# Antibody mutations at the interface with phage baseplate assembly protein W

The target was phage baseplate assembly protein W from Plesiomonas shigelloides.

Target sequence: MFGMDARTGRTLRGFEQLASRLQQLFTTRQGSRYRRRAFGCHVPDYLGRNVSPDVALLIKADMFDAMADPANGITDFSPKRIELKPADAGFFVSIFGHYEGEYVEVKVHV

Starting antibody Fv, numbered sequentially along each chain: VH: QVQLVQSGAEVKKPGASVKVSCKAFGYTFTFYRIHWVRQAPGQGLEWVGWIHPQIGVTNYAQKFQGRVTMTRDTSISTAYMELSRLRSDDTAVYYCARGTGHTGALDIWGQGTMVTVSS VL: DIQMTQSPSSVSASVGDRVTIACRASESIGGDLNWYQQRPGKAPQLLIYAASNLQSGVPSRFSGSGSGTDFTLTINSLQPEDFATYYCQQSYSDPLTFGGGTKLEIK

Structure prediction before any mutation:
């Protein structure tokens, strides 16, 4: 069943919105939105490249930078760890951290 | 007050190593990369590399690859740059600077550390 | 590596003058161009980020423009404290690279 935890429906709905916001962030090249040129990141620049262990570390560094950038508005999540897995196109990403005091895993496709 | 405070000046002989520290104050140390930039006397600015304190990943200019090591201690909000096999042309002021965002500007600079390499 | 070329290498000007400094990248860097001021014996200080955005605390007489390969720093109505060396720097890709600097001297 999708993520309606009986303990707190608010946290589950806000969590889905967090995942959507991170999905948008990591798929948006910085400067590509006319009205929000500061929004975005540089993670899309790695699309189509082989993801060696060294490149994976650079991608993670870029993701942490993007989440910390005030222009991107990720103020309700404190990321601690990122795992990347290659996909047929792009990456499967797991971002671990604190959301409203709870340690969570956010999954996104880049 | 957001600032970066660096260790004091060093005088070294060729072949030695130097380790410069950079302590961060007034912001969340792990949110921003620390860059190292040097400036030889009377010369321009030269990028040495960066470290991302959250995960300890580094990227060095090719010129320094194999001679520079950047580390950090997140418990004391301090970054380090060590340069080995020093030569006289390594004489410079070494700055640490905070990078904003992925490709952002260097918005906060340390006061600089003079490293003099002479025989 | 992206090479940054500044011109002129030095300029003499008087208080109240308008000065323009040019910076050219060897390939397109979009808007990822930053400007720094360095006074003698001091660390550089950020003036302008992302081509045209004033850093907090920087006087409005400083402005930046450009995109792609050609960028300009303009200082309107020079003040005595503006006599310094100015550097452009691209942050589009590693390695980060700086222009050679422009020394602004009192006439």
């Amino acid at each position: 069943m999708f993520g309606m935890d009986a303990r707190t429906g608010r946290t589950l709905r806000g969590f889905e919105q967090l995942a959507s916001r991170l999905q948008q962030l990591f798929t948006t090249r910085q400067g590509s939105r006319y009205r929000r040129r500061a929004f975005g990141c540089h993670v899309p620049d790695y699309l189509g490249r082989n993801v060696s262990p060294d490149v994976a570390l650079l991608i993670k560094a870029d993701m942490f930078d993007a989440m910390a950038d005030p222009a991107n508005g990720i103020t309700d999540f404190s990321p601690k760890r990122i795992e990347l897995k290659p996909a047929d196109a792009g990456f499967f990403v797991s971002i671990f951290g604190h959301y409203e005091g709870e340690y969570v895993e956010v999954k996104v496709h880049v | 007050q957001v600032q970066l405070v660096q260790s004091g000046a060093e005088v070294k002989k060729p072949g030695a190593s130097v380790k410069v520290s950079c302590k961060a104050f007034g912001y969340t140390f792990t949110f921003y990369r620390i860059h190292w930039v040097r400036q030889a006397p009377g010369q321009g600015l030269e990028w040495v590399g960066w470290i991302h304190p959250q995960i300890g990943v580094t990227n060095y200019a090719q010129k320094f690859q194999g001679r520079v090591t950047m580390t950090r201690d997140t418990s004391i909000s301090t970054a380090y740059m060590e340069l080995s096999r020093l030569r006289s042309d390594d004489t410079a002021v070494y700055y640490c600077a905070r990078g904003t965002g992925h490709t952002g500007a260097l918005d906060i600079w340390g006061q600089g550390t003079m490293v003099t390499v002479s025989s | 590596d992206i090479q940054m070329t500044q011109s002129p290498s030095s300029v003499s000007a008087s208080v109240g003058d308008r000065v323009t400094i040019a910076c050219r990248a060897s390939e397109s860097i979009g808007g990822d161009l930053n400007w720094y001021q360095q006074r003698p014996g001091k660390a550089p200080q950020l003036l302008i980020y992302a081509a045209s955005n004033l850093q907090s605390g920087v006087p409005s007489r400083f402005s930046g423009s450009g995109s792609g390969t050609d960028f300009t720093l303009t200082i309107n109505s020079l003040q005595p404290e503006d006599f310094a060396t100015y550097y452009c720097q691209q942050s589009y890709s590693d390695p980060l690279t700086f222009g050679g600097g422009t020394k602004l001297e009192i006439k």

All structures and binding effects described here were inferred by computation, and none was measured.

## The heavy-chain loops around target Asp65 and Phe64

Mutant 1 changed heavy-chain histidine 102 to tyrosine in CDR-H3, where the histidine lay against target His42 and Asp65. Computed binding went down relative to the starting design. Tyr102 still met target His42 but no longer reached Asp65, suggesting that the smaller imidazole ring fitted better beside that acidic side chain.

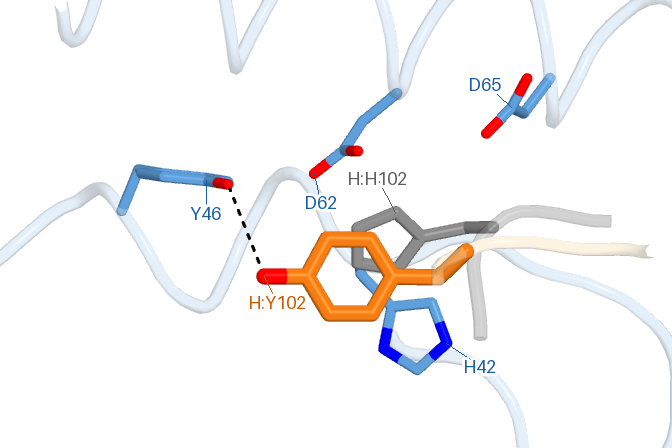
Heavy-chain histidine 102 to tyrosine, with the old side chain in gray, the new one in orange and target His42, Tyr46, Asp62 and Asp65 in blue. Here and below, any dashes link polar atoms that lie close in one sampled model; the description keeps to bonds found in a majority of the models.

Mutant 2 combined heavy-chain histidine 52 to tyrosine and isoleucine 55 to valine, both in CDR-H2, with light-chain aspartate 32 to glutamine in CDR-L1. His52 had contacted target Ala61 and Phe64 and hydrogen-bonded to Asp65. Ile55 had rested on target Lys60, Ala61 and Phe64, while Asp32 only grazed target His42. Computed binding went down sharply, and the antibody could not be placed reliably. A bulkier ring at position 52 may have disrupted the hydrogen bond, but the mutations were not tested separately.

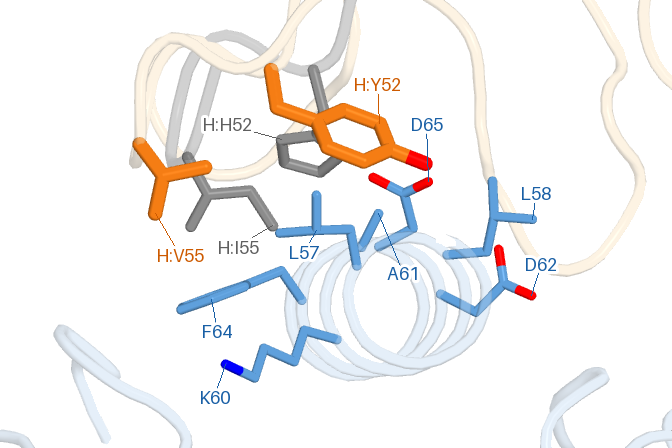
Heavy-chain histidine 52 to tyrosine and isoleucine 55 to valine, near target Lys60, Ala61, Phe64 and Asp65.

In mutant 3, heavy-chain glutamine 54 to proline replaced a CDR-H2 residue that touched target Phe64 and hydrogen-bonded to the backbone of target Lys80. Computed binding went far down. With no dependable model of the complex, the cause was uncertain, although proline restricts the backbone and could have distorted the loop.

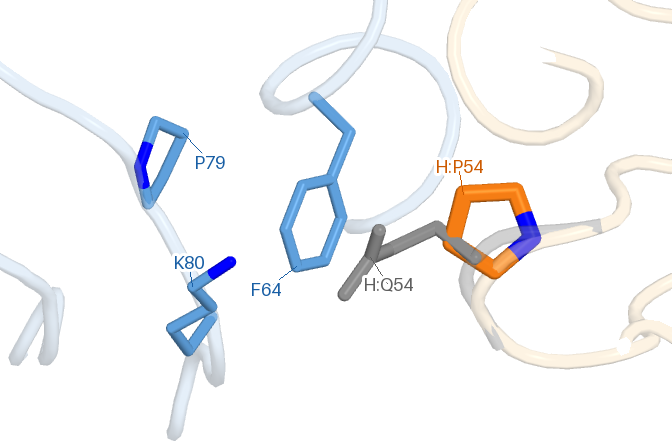
Heavy-chain glutamine 54 to proline, with target Phe64, Pro79 and Lys80.

Mutant 4 changed heavy-chain tryptophan 50 to arginine, at the point where CDR-H2 lay against target Leu58. This sent computed binding steeply down and left the binding geometry unresolved. A broad aromatic surface probably suited the nonpolar leucine better than a flexible, charged side chain. The starting design remained the best design so far.

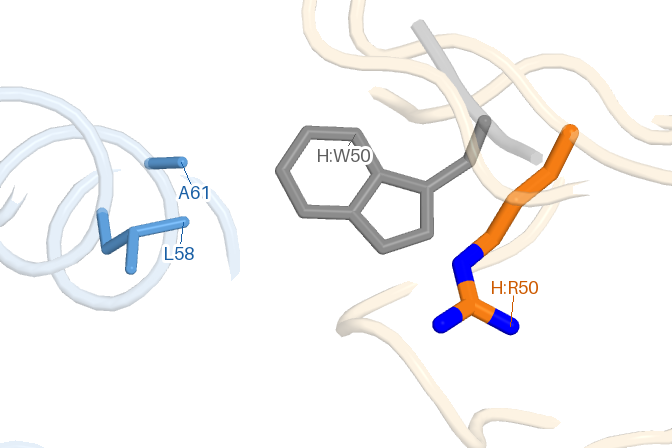
Heavy-chain tryptophan 50 to arginine, with target Leu58 and Ala61.

## CDR-H3 and its neighboring loops

Mutant 5 changed heavy-chain threonine 103 to arginine in CDR-H3. The threonine had made only a glancing contact with target Gln30. Computed binding went up, and this became the best design so far. Arg103 formed a salt bridge with target Asp45 and both hydrogen-bonded to and lay against target His42. Its length and positive charge probably gave it access to an acidic site beyond the reach of threonine.

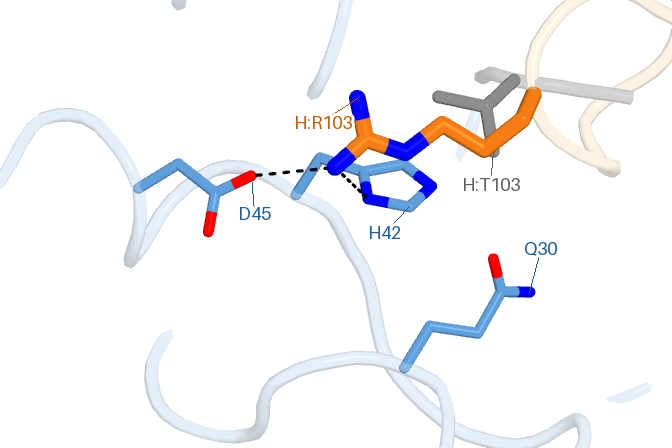
Heavy-chain threonine 103 to arginine, with target Gln30, His42 and Asp45.

On that background, mutant 6 changed light-chain leucine 96 to tyrosine, at a CDR-L3 position with no persistent target contact. Computed binding was essentially unchanged, and the mutation was not kept. The tyrosine did not engage the target either, which probably explained the lack of effect.

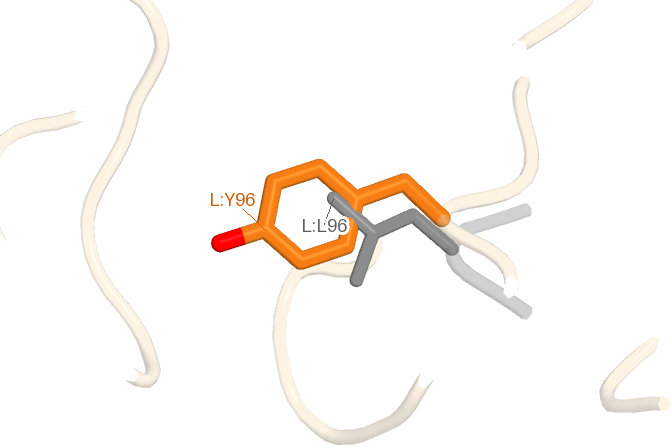
Light-chain leucine 96 to tyrosine, with no target residue near enough to be drawn.

Mutant 7 carried three heavy-chain mutations: phenylalanine 31 to tryptophan, glycine 101 to alanine and arginine 103 to threonine. Phe31 in CDR-H1 had rested on target Ala68, Gly101 in CDR-H3 had brushed target Gln30 and Asp69, and Arg103 had engaged target His42 and Asp45. Against mutant 5, computed binding went down. Trp31 stayed on target Ala68 and Ala101 met target Asp65, but Thr103 held no lasting contact. Undoing the earlier gain at position 103 was the likeliest cause, and the separate effects of the other mutations remained unknown.

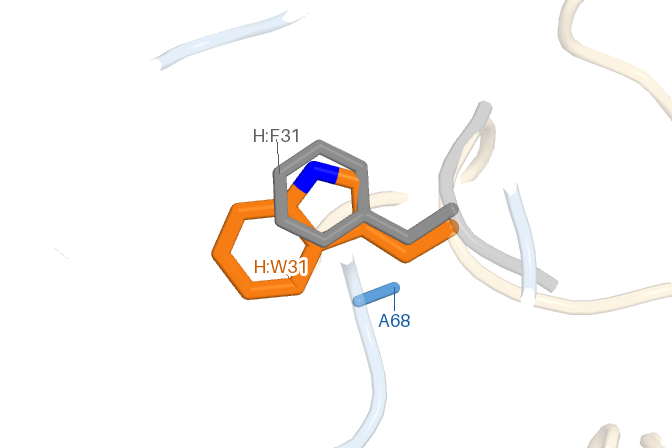
Heavy-chain phenylalanine 31 to tryptophan, with target Ala68.

## Heavy-chain contacts with the target's acidic and nonpolar patches

Mutant 8 changed heavy-chain arginine 33 to tryptophan. This CDR-H1 arginine had formed salt bridges with target Asp62 and Asp65 and also lay against the latter. Computed binding went down by a wide margin, and no reliable arrangement of the complex emerged. The aspartates sat about one helical turn apart, and a neutral indole presumably could not replace the positive charge that spanned them.

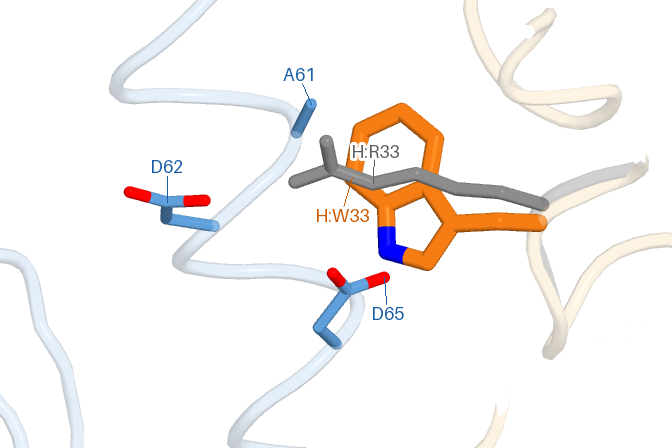
Heavy-chain arginine 33 to tryptophan, with the mutant overlaid on the earlier design's pose beside target Ala61, Asp62 and Asp65.

Mutant 9 joined heavy-chain phenylalanine 31 to glycine, tryptophan 50 to glutamate and glutamine 54 to phenylalanine in one design. The original residues had contacted target Ala68, Leu58 and Phe64, respectively, and the glutamine had also bonded to the backbone of target Lys80. Together, the mutations drove computed binding far down.

The antibody shifted on the target. Gly31 only skimmed target Phe64 and Ala68, Glu50 had no stable partner, and Phe54 lay across target Leu57, Lys60, Ala61 and Phe64. Heavy-chain Thr28 gained contacts with target Pro79 and Lys80, as did heavy-chain Tyr32 with target Ala68. However, heavy-chain Arg33 lost its salt bridge to target Asp62, and heavy-chain His52 and Ile55 parted from target Phe64 and Lys60, respectively. The new contacts apparently did not compensate, although the loss could not be assigned to one mutation.

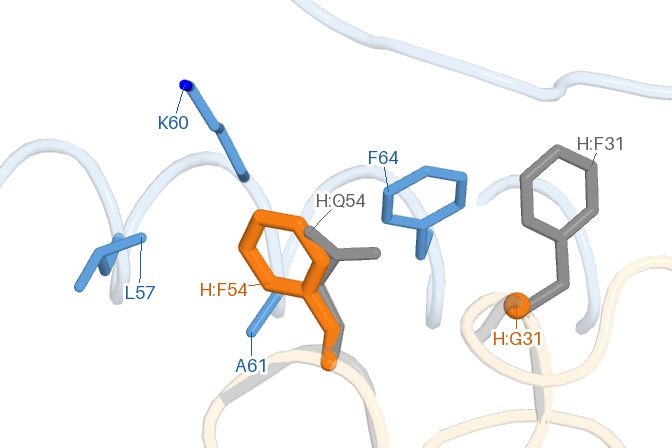
Heavy-chain glutamine 54 to phenylalanine and phenylalanine 31 to glycine, with the old antibody overlaid on the new pose near target Leu57, Lys60, Ala61 and Phe64.

Mutant 10 comprised heavy-chain tryptophan 50 to tyrosine, isoleucine 55 to valine and glycine 101 to isoleucine. Trp50 had covered target Leu58, Ile55 had met target Lys60, Ala61 and Phe64, and Gly101 had lightly touched target Gln30 and Asp69. Computed binding went down.

Val55 kept the isoleucine's partners and added target Leu57, Ile101 reached target Asp65, Ala68 and Asp69, and heavy-chain His102 gained target Asp69. In contrast, Tyr50 scarcely reached target Leu58, heavy-chain His52 left target Phe64, and heavy-chain Arg103 lost its hold on target His42. These losses may have outweighed the added packing.

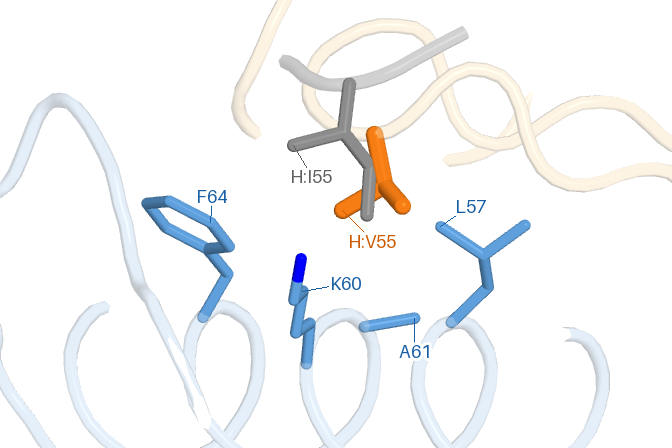
Heavy-chain isoleucine 55 to valine, with target Leu57, Lys60, Ala61 and Phe64.

In mutant 11, heavy-chain arginine 103 to aspartate reversed the charge of the residue contacting target His42 and Asp45. The change brought computed binding down. Like threonine, aspartate made no sustained contact here, consistent with a preference for a long, positive side chain near target Asp45.

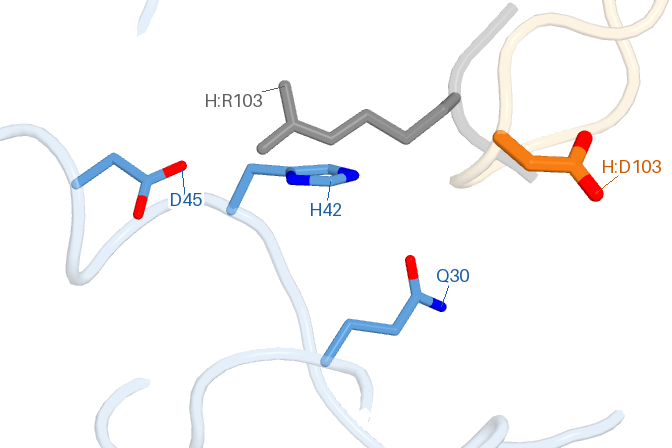
Heavy-chain arginine 103 to aspartate, with target Gln30, His42 and Asp45.

Mutant 12 changed heavy-chain arginine 33 to histidine, at the salt bridges to target Asp62 and Asp65. Computed binding went down greatly, and the complex could not be modelled with confidence. Histidine is shorter and mostly uncharged at neutral pH, so it probably lacked both the reach and the charge for this site. Mutant 5 was still the best design so far.

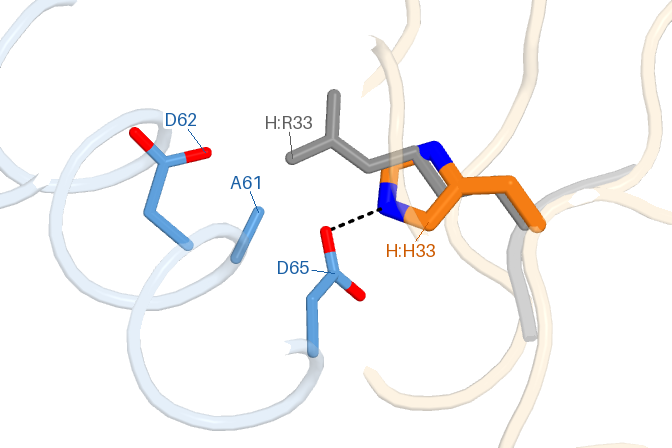
Heavy-chain arginine 33 to histidine, with target Ala61, Asp62 and Asp65.

## The target surface from Leu57 to Pro70

Mutant 13 changed heavy-chain glycine 101 to tyrosine, where CDR-H3 had only marginal contact with target Gln30 and Asp69. Computed binding went up, and Tyr101 was carried forward with Arg103. The tyrosine lay against target Ala68, Asp69 and Pro70 and hydrogen-bonded to the Ala68 backbone, probably covering surface that glycine had left open. Heavy-chain Trp50 also gained target Ala61, and heavy-chain Asn59 gained target Leu58. The improvement came even though heavy-chain His52 lost target Phe64 and heavy-chain Gln54 lost its bond to target Lys80, suggesting that neither contact was essential.

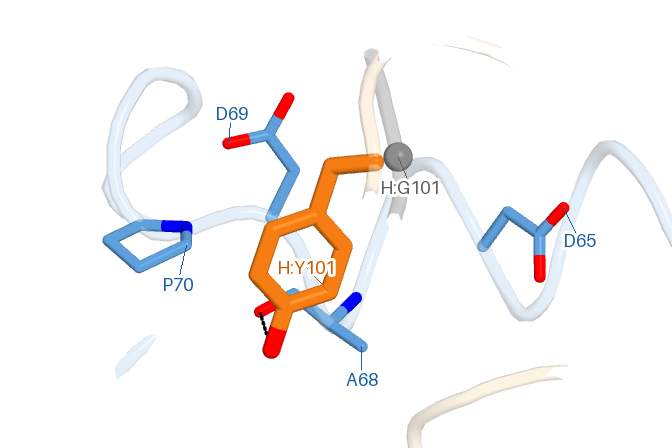
Heavy-chain glycine 101 to tyrosine, with target Asp65, Ala68, Asp69 and Pro70.

Mutant 14 changed heavy-chain isoleucine 55 to phenylalanine, at a position nestled among target Lys60, Ala61 and Phe64. Compared with mutant 13, computed binding went far down. No trustworthy placement was obtained, but the rigid ring may have been too large for a site so close to the helix.

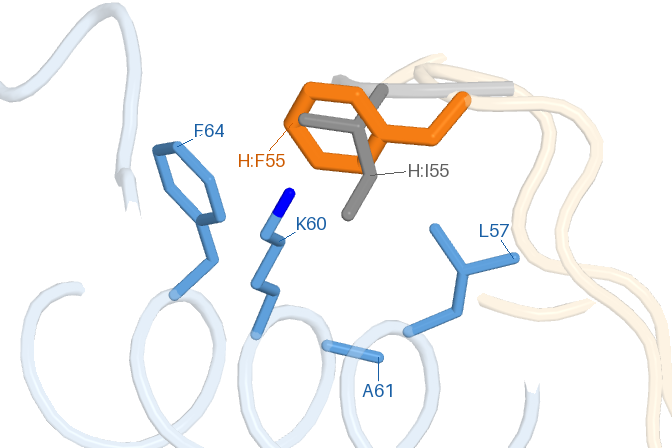
Heavy-chain isoleucine 55 to phenylalanine, with target Leu57, Lys60, Ala61 and Phe64.

Mutant 15 combined heavy-chain glutamine 54 to leucine, asparagine 59 to tryptophan and tyrosine 101 to asparagine. In CDR-H2, Gln54 had touched target Phe64 and Asn59 target Leu58, while Tyr101 had spanned target Ala68 to Pro70. Computed binding went down with this set. Leu54 and Trp59 kept their predecessors' partners, but Asn101 retained only target Asp69, and heavy-chain Trp50 lost target Ala61. Removal of the tyrosine ring was a plausible cause, though it was not isolated.

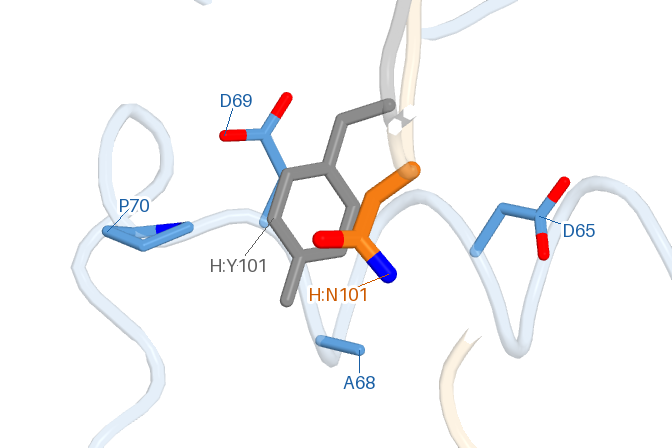
Heavy-chain tyrosine 101 to asparagine, with target Asp65, Ala68, Asp69 and Pro70.

Mutant 16 changed heavy-chain arginine 33 to serine. In the best design so far, the arginine rested on target Ala61 and paired with target Asp62 and Asp65. Computed binding went down steeply, with no well-defined complex. Large, medium and small replacements had now all behaved alike, pointing to a need for arginine's charge and reach.

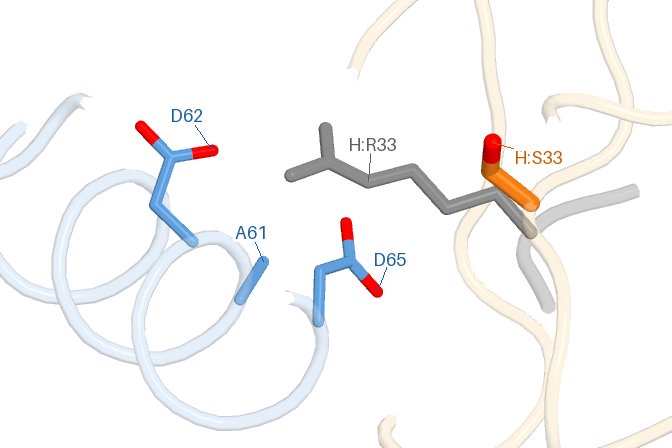
Heavy-chain arginine 33 to serine, with target Ala61, Asp62 and Asp65.

## The light-chain loops

Mutant 17 introduced light-chain aspartate 32 to tyrosine in CDR-L1, together with serine 93 to leucine and proline 95 to isoleucine in CDR-L3. None of the original residues contacted the target consistently. Computed binding went up by a wide margin over mutant 13, and all three mutations were kept.

Light-chain Tyr32 lay against target His42 and Asp45 and hydrogen-bonded to both. Light-chain Leu93 met target Asp45, Tyr46 and Arg49, and its backbone hydrogen-bonded to Tyr46. Light-chain Ile95 had no regular partner, so any effect was probably indirect, perhaps through loop shape. Heavy-chain Tyr101 gained packing with target Asp65 and bonds from its own backbone to target Gln30 and His42, while losing its bond to target Ala68. Heavy-chain Arg103 lost its hydrogen bond to target His42. Extending the interface onto the light chain probably explained the gain, possibly helped by removing a negative charge near target Asp45, but no single mutation could be credited.

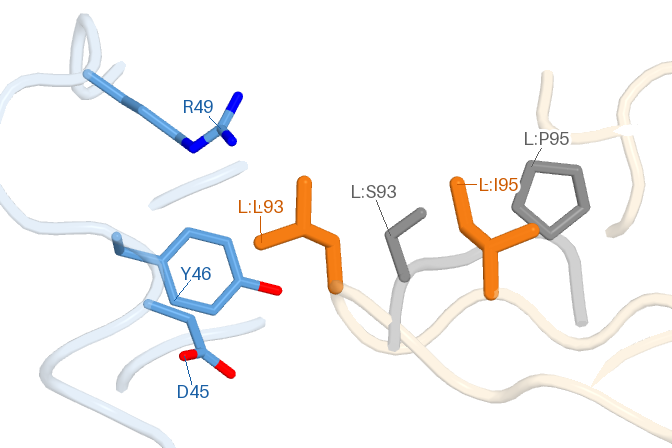
Light-chain serine 93 to leucine and proline 95 to isoleucine, with the old antibody overlaid on the new pose beside target Asp45, Tyr46 and Arg49.

## The whole interface

Mutant 17 was the best design overall, with a confidently modelled interface and computed binding far above that of the start. It carried heavy-chain Tyr101 and Arg103 and light-chain Tyr32, Leu93 and Ile95.

Final sequence: VH: QVQLVQSGAEVKKPGASVKVSCKAFGYTFTFYRIHWVRQAPGQGLEWVGWIHPQIGVTNYAQKFQGRVTMTRDTSISTAYMELSRLRSDDTAVYYCARGTYHRGALDIWGQGTMVTVSS VL: DIQMTQSPSSVSASVGDRVTIACRASESIGGYLNWYQQRPGKAPQLLIYAASNLQSGVPSRFSGSGSGTDFTLTINSLQPEDFATYYCQQSYLDILTFGGGTKLEIK

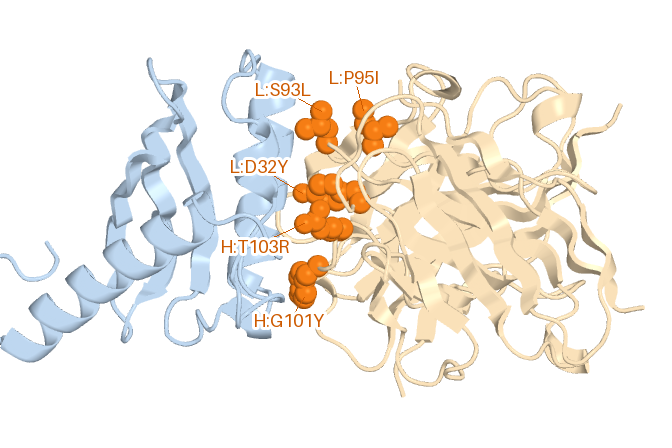
The final complex, with the target in pale blue, the antibody in pale orange and side chains that differ from the start as orange spheres.

The predictions favored a binder that matched both the charge and the shape of the target helix bearing Asp62 and Asp65. Heavy-chain Arg33 supplied a long, positive side chain for these acids, and heavy-chain His52 added a hydrogen bond to target Asp65. Around them, the favored heavy chain placed aromatic Trp50 on target Leu58 and Ala61, branched aliphatic Ile55 on target Lys60, Ala61 and Phe64, and Phe31 on target Ala68.

Predicted gains came from positions that had made little or no contact. These favored a tyrosine at heavy-chain 101 over target Ala68 to Pro70, and an arginine at heavy-chain 103, which in the final model lay against target His42 and bonded to the backbone of target Gln30. They also favored the light-chain mutations as a set, with a hydrogen-bonding aromatic at 32 and an aliphatic residue at 93 covering target His42, Asp45, Tyr46 and Arg49.

In the heavy chain, the predictions argued against replacing Arg33, and against a charged residue at 50, proline at 54, phenylalanine at 55, tyrosine at 102 or an acid at 103. They favored adding contacts at the edges of the interface while preserving its central salt bridges and nonpolar packing.